Researcher: The target is a DUF3862 domain-containing protein from Paenibacillus, possibly just one domain of it.

Target sequence: MESPSGNTGSAEKVEITKEKYDKINNGMTYKEIIKIVGGKGETITETGEEGSDLHGIGVMYRGKGEVGASATFIFVGDKLQAKSQFGLQ

Starting nanobody: QVQLQESGGGLVQAGGSLRLSCAASGRTFLILLMGWFRQAPGKEREFVAAVNWYDGSTYYADSVKGRFTISRDNAKNTVFLQMNSLKPEDTAVYYCAGNLDLTPDGKADKVDYWGKGTQVTVSS

Modeller: All structures and binding outcomes here are computed predictions, not measurements.

Researcher: Numbering each chain sequentially, what does p.Asp55Thr in the nanobody's CDR2 do?

Modeller: Computed binding is essentially unchanged. Asp55 has no steady partner, whereas threonine rests against the target's Met60. That contact brings no clear benefit here, so the starting design remains the baseline.

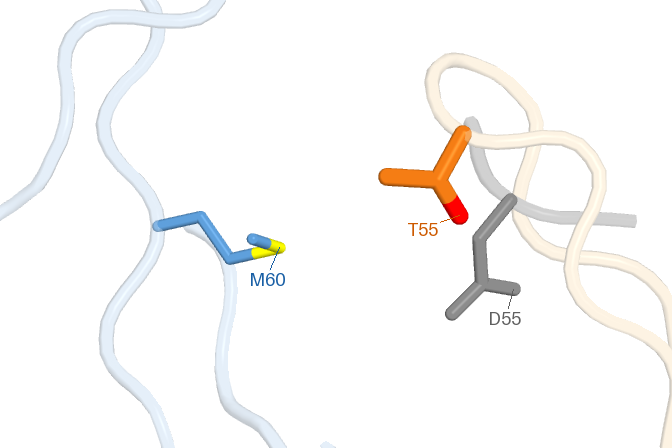
The p.Asp55Thr site with target Met60, showing the old side chain in gray, the new in orange and the target in blue. These views use one predicted model apiece and draw its polar contacts as dashes; the text follows the consensus of the predictions, so the two can differ.

Researcher: What about p.Asn99Glu in CDR3?

Modeller: It is predicted to bind far worse. Asn99 skims the target strand at Ala82, Lys83 and Ser84, but the glutamate variant has no reliable docking position. A longer, charged side chain may fit poorly there.

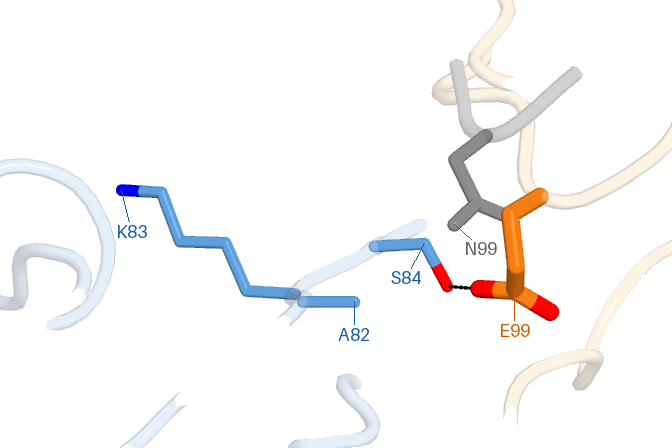
The p.Asn99Glu site with target Ala82, Lys83 and Ser84.

Researcher: The next step pairs p.Asn52His in CDR2 with p.Pro104Gly in CDR3.

Modeller: Predicted affinity rises sharply, and this becomes the baseline. Asn52 has no stable contact, while histidine lies against the target's Thr72 and hydrogen-bonds to it. Replacing Pro104 leaves only a light touch on target Glu66, Phe86 and Gly87. Histidine's reach and glycine's flexibility could each help, but their contributions cannot be separated.

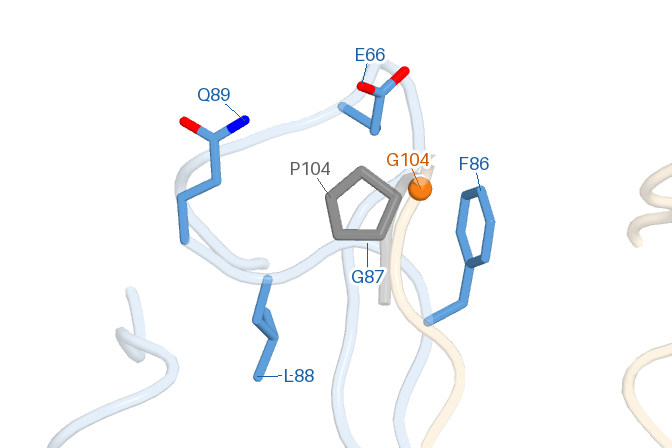
The p.Pro104Gly site with target Glu66, Phe86, Gly87, Leu88 and Gln89.

Researcher: And p.Tyr54Arg in CDR2 with p.Asn99Arg?

Modeller: This is a much poorer predicted binder, with no trustworthy placement on the target. In the baseline, Tyr54 covers target Ile44 and Thr45, and Asn99 lies near target Lys83. Long, positive side chains could be unwelcome at either site.

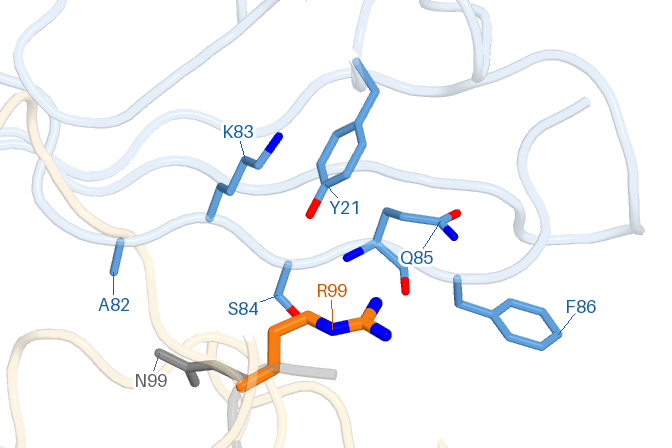
The p.Asn99Arg variant laid onto the earlier design's pose, with target Tyr21 and Ala82 through Phe86.

Researcher: How does p.Phe29Ser in CDR1 fare alongside p.His52Ser?

Modeller: Computed binding goes down steeply. Phe29 spreads across the target's Thr45, Gly56, Ile74 and Val76, whereas serine only grazes Ile74. Ser52 loses the hold on target Thr72. Both serines seem too small, though either could account for most of the loss.

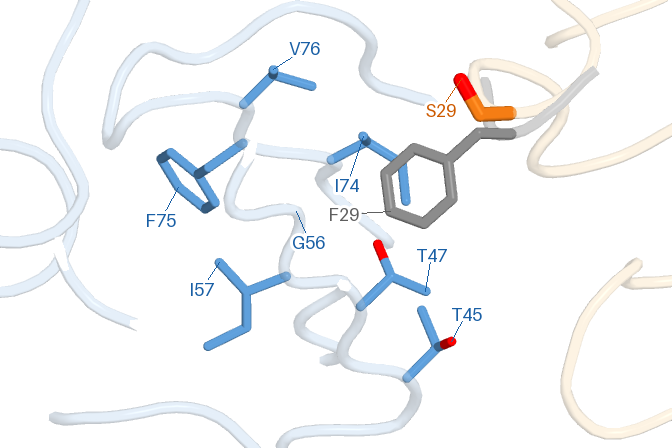
The p.Phe29Ser site with target Thr45, Thr47, Gly56, Ile57, Ile74, Phe75 and Val76.

Researcher: What happens with p.Leu100Ile and p.Leu102Glu, both in CDR3?

Modeller: The pair is predicted to impair binding. Ile100 keeps leucine's backbone hydrogen bonds to target Ser84 and Gln85. Glu102 still meets target Gln85 and Phe86, but a side-chain bond to Gly87 replaces the backbone pairing with it. The nanobody's Asp109 also loses its salt bridge to target Lys18. These losses may outweigh new packing elsewhere, though neither mutation is isolated.

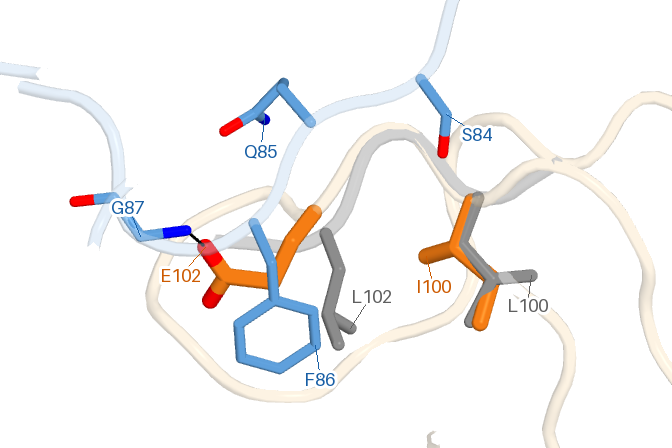
The p.Leu100Ile and p.Leu102Glu sites with target Ser84, Gln85, Phe86 and Gly87.

Researcher: Staying in CDR3, what about p.Thr103Asp?

Modeller: Predicted affinity falls. Thr103 brushes target Gln85, Phe86 and Gly87, and aspartate brushes only Gln85 and Gly87. Such faint contacts explain little.

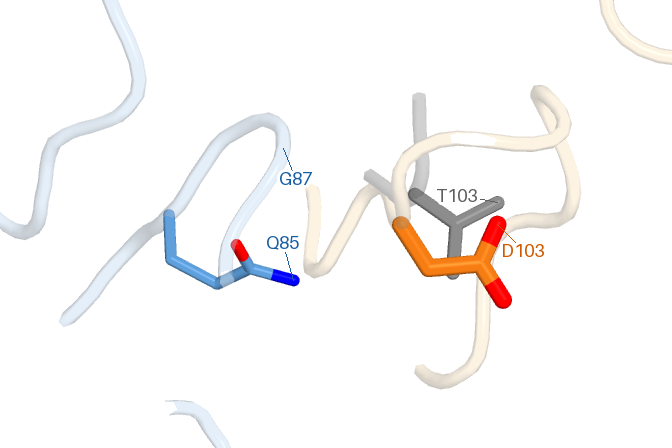
The p.Thr103Asp site with target Gln85 and Gly87.

Researcher: Does p.Tyr54Leu change anything?

Modeller: It is predicted to bind worse. Leucine keeps tyrosine's contact with target Ile44 but loses Thr45, perhaps for want of a broad ring. Farther away, the nanobody's Asp101 gives up its bonds to target Lys18 and Gln85 and engages Tyr21 instead.

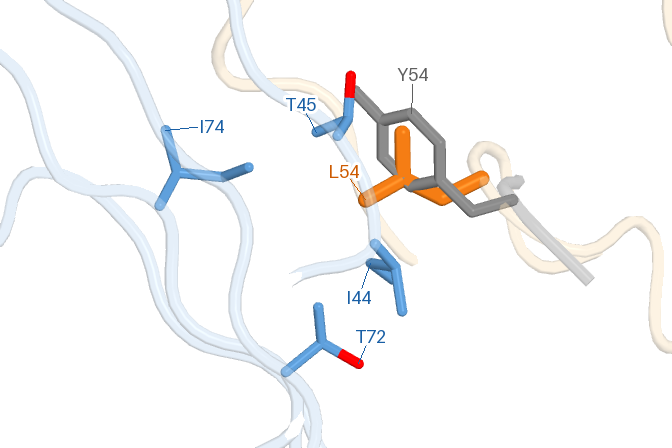
The p.Tyr54Leu site with target Ile44, Thr45, Thr72 and Ile74.

Researcher: And p.Tyr54Phe?

Modeller: Computed binding goes down. Phenylalanine covers target Ile44 and Thr45 just as tyrosine does. The comparison suggests that the hydroxyl matters, although the contacts do not show why.

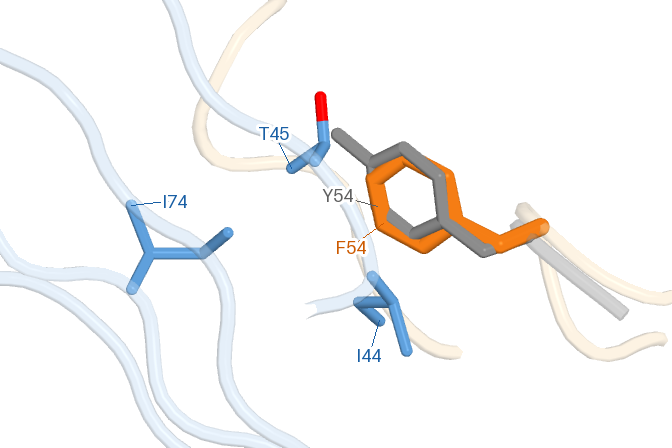
The p.Tyr54Phe site with target Ile44, Thr45 and Ile74.

Researcher: What does p.Asp55Thr do now that the baseline has His52 and Gly104?

Modeller: It is predicted to improve binding and joins the baseline. Aspartate only grazes target Met60, while threonine settles against it, plausibly because an uncharged side chain with a methyl group suits methionine. The same mutation is neutral in the starting design, so its value seems to depend on context.

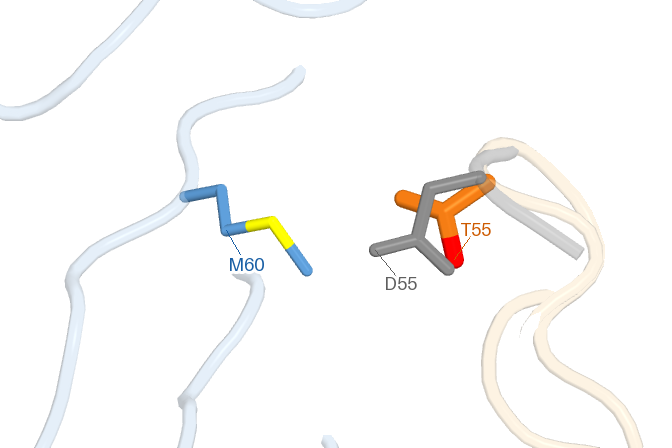
The p.Asp55Thr site with target Met60.

Researcher: How does p.Thr103Asp behave on this baseline?

Modeller: It is again a poorer predicted binder. The light contacts with target Gln85, Phe86 and Gly87 persist, but the nanobody's Asp101 loses its salt bridge to target Lys18. The cost may be indirect, through the shape of CDR3.

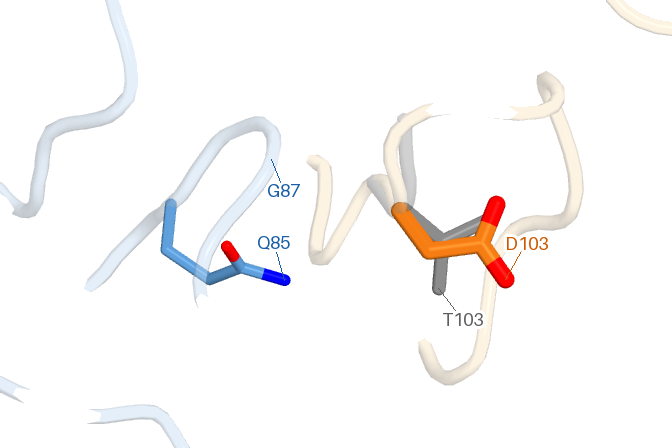
The p.Thr103Asp site with target Gln85 and Gly87.

Researcher: And p.Thr103Ile?

Modeller: Predicted affinity falls sharply. Isoleucine retains only a faint touch on target Gln85. The nanobody also loses Leu100's backbone pairing with Gln85, Asp101's bridge to Lys18 and His52's packing against Thr72. Since aspartate fares poorly too, threonine's small, neutral, polar side chain may help position the loop.

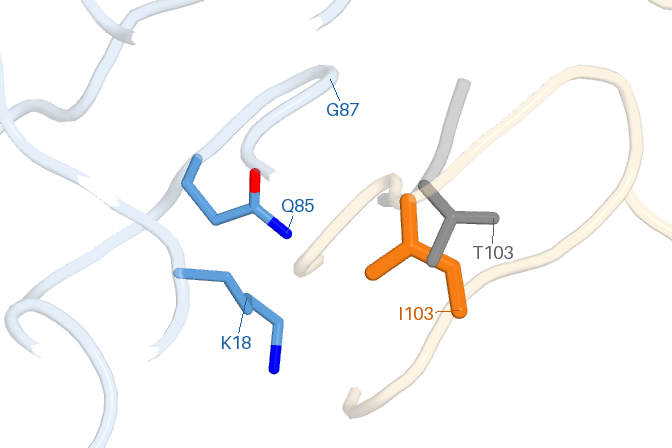
The p.Thr103Ile site with target Lys18, Gln85 and Gly87.

Researcher: What comes of p.Leu100His?

Modeller: It is predicted to bind much worse. Histidine keeps the backbone bond to target Ser84 but loses the pairing with Gln85, and neighbouring Asp101 trades target Lys18 for Tyr21. Leucine and isoleucine both support that pairing, so an aliphatic side chain may hold the backbone in place.

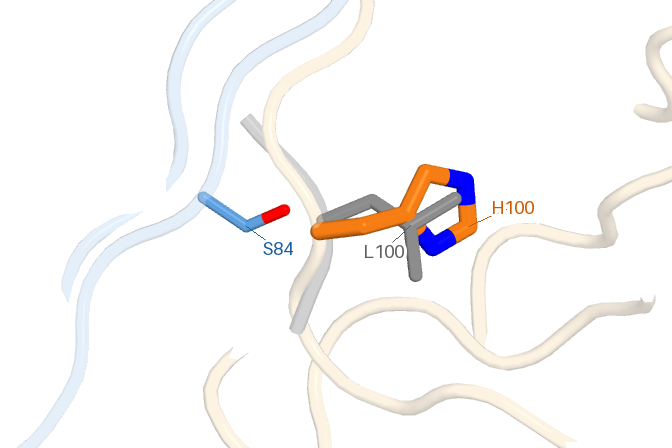
The p.Leu100His site with target Ser84.

Researcher: Over in CDR1, what about p.Leu33Ile?

Modeller: Computed binding goes down a long way. Leucine lightly touches target Ser84, Gln85 and Phe86, while isoleucine sits more firmly against Ser84 alone. The contacts do not explain so large a drop, though branching close to the backbone might strain the loop.

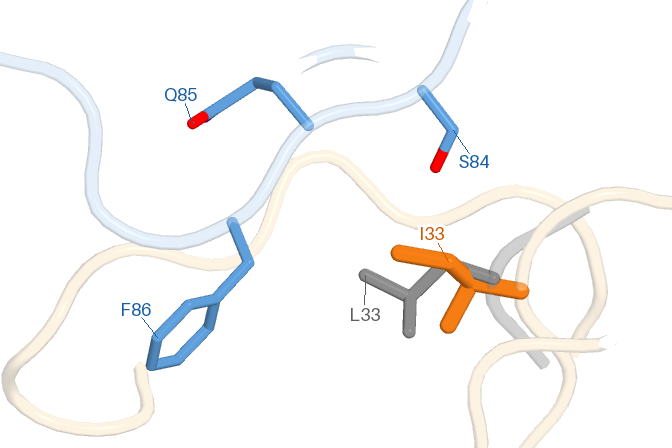
The p.Leu33Ile site with target Ser84, Gln85 and Phe86.

Researcher: And next door, p.Met34Thr?

Modeller: This is a better predicted binder and becomes the baseline. Neither side chain steadily contacts the target. However, the nanobody's Leu33 gains a backbone hydrogen bond to target Ser84, while Thr55 loses its packing against Met60. Threonine may act indirectly by repositioning CDR1.

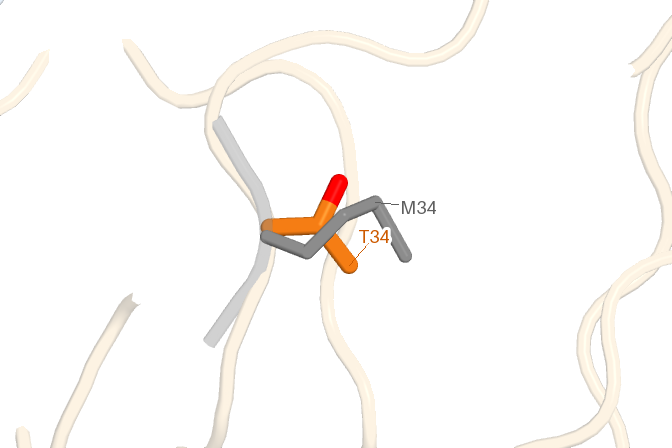
The p.Met34Thr site, with no target residue close enough to be drawn.

Researcher: What does p.Asp101Tyr in CDR3 do?

Modeller: It is predicted to impair binding severely. Aspartate forms a salt bridge with target Lys18 and a hydrogen bond with Gln85, despite the like charge of nearby Asp22. Tyrosine exchanges these for contact with target Tyr21. The nanobody's Arg27 and Leu33 also lose their bonds to target Gln81 and Ser84. Aromatic packing seems a poor substitute for the polar network.

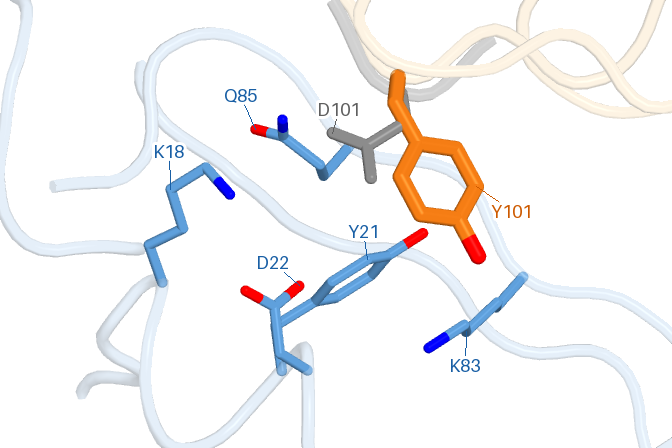
The p.Asp101Tyr site with target Lys18, Tyr21, Asp22, Lys83 and Gln85.

Researcher: Which design is best overall?

Modeller: The one carrying p.Met34Thr, p.Asn52His, p.Asp55Thr and p.Pro104Gly. It is predicted to bind far better than the start, with a confidently modelled interface.

Final nanobody: QVQLQESGGGLVQAGGSLRLSCAASGRTFLILLTGWFRQAPGKEREFVAAVHWYTGSTYYADSVKGRFTISRDNAKNTVFLQMNSLKPEDTAVYYCAGNLDLTGDGKADKVDYWGKGTQVTVSS

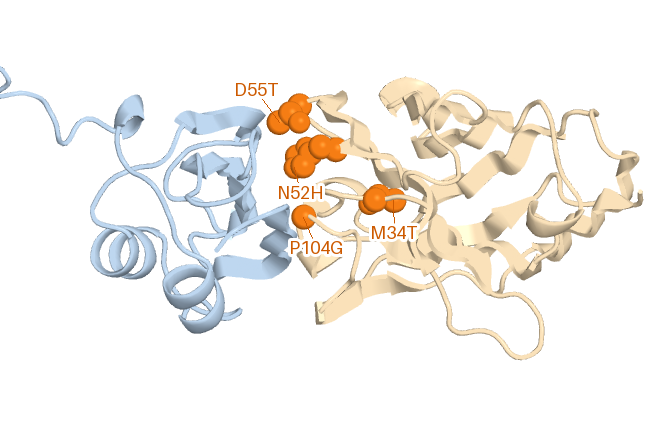
The whole final complex, with the target pale blue, the nanobody pale orange and side chains that differ from the start as orange spheres.

Researcher: So what does this target want from a binder?

Modeller: The predictions favor backbone hydrogen bonds from the nanobody's Leu33, Leu100 and Leu102 to the target's Ser84, Gln85 and Gly87 stretch, with acidic residues at 101 and 109 facing target Lys18. Hydrophobic Phe29, Leu30 and Leu32 cover the sheet around target Ile74. Histidine at 52 meets target Thr72, tyrosine at 54 covers Ile44 and Thr45, and Tyr59 lies against Phe86. Threonine is favored at 34, 55 and 103, probably in part for indirect reasons, and Gly104 is supported only together with His52.

The predictions argue against long, charged side chains at 99, shrinking 29 and 52 together, histidine at 100 and tyrosine at 101. Even conservative swaps at 33 and 54 lower predicted affinity, so keeping or adding a contact is not enough on its own.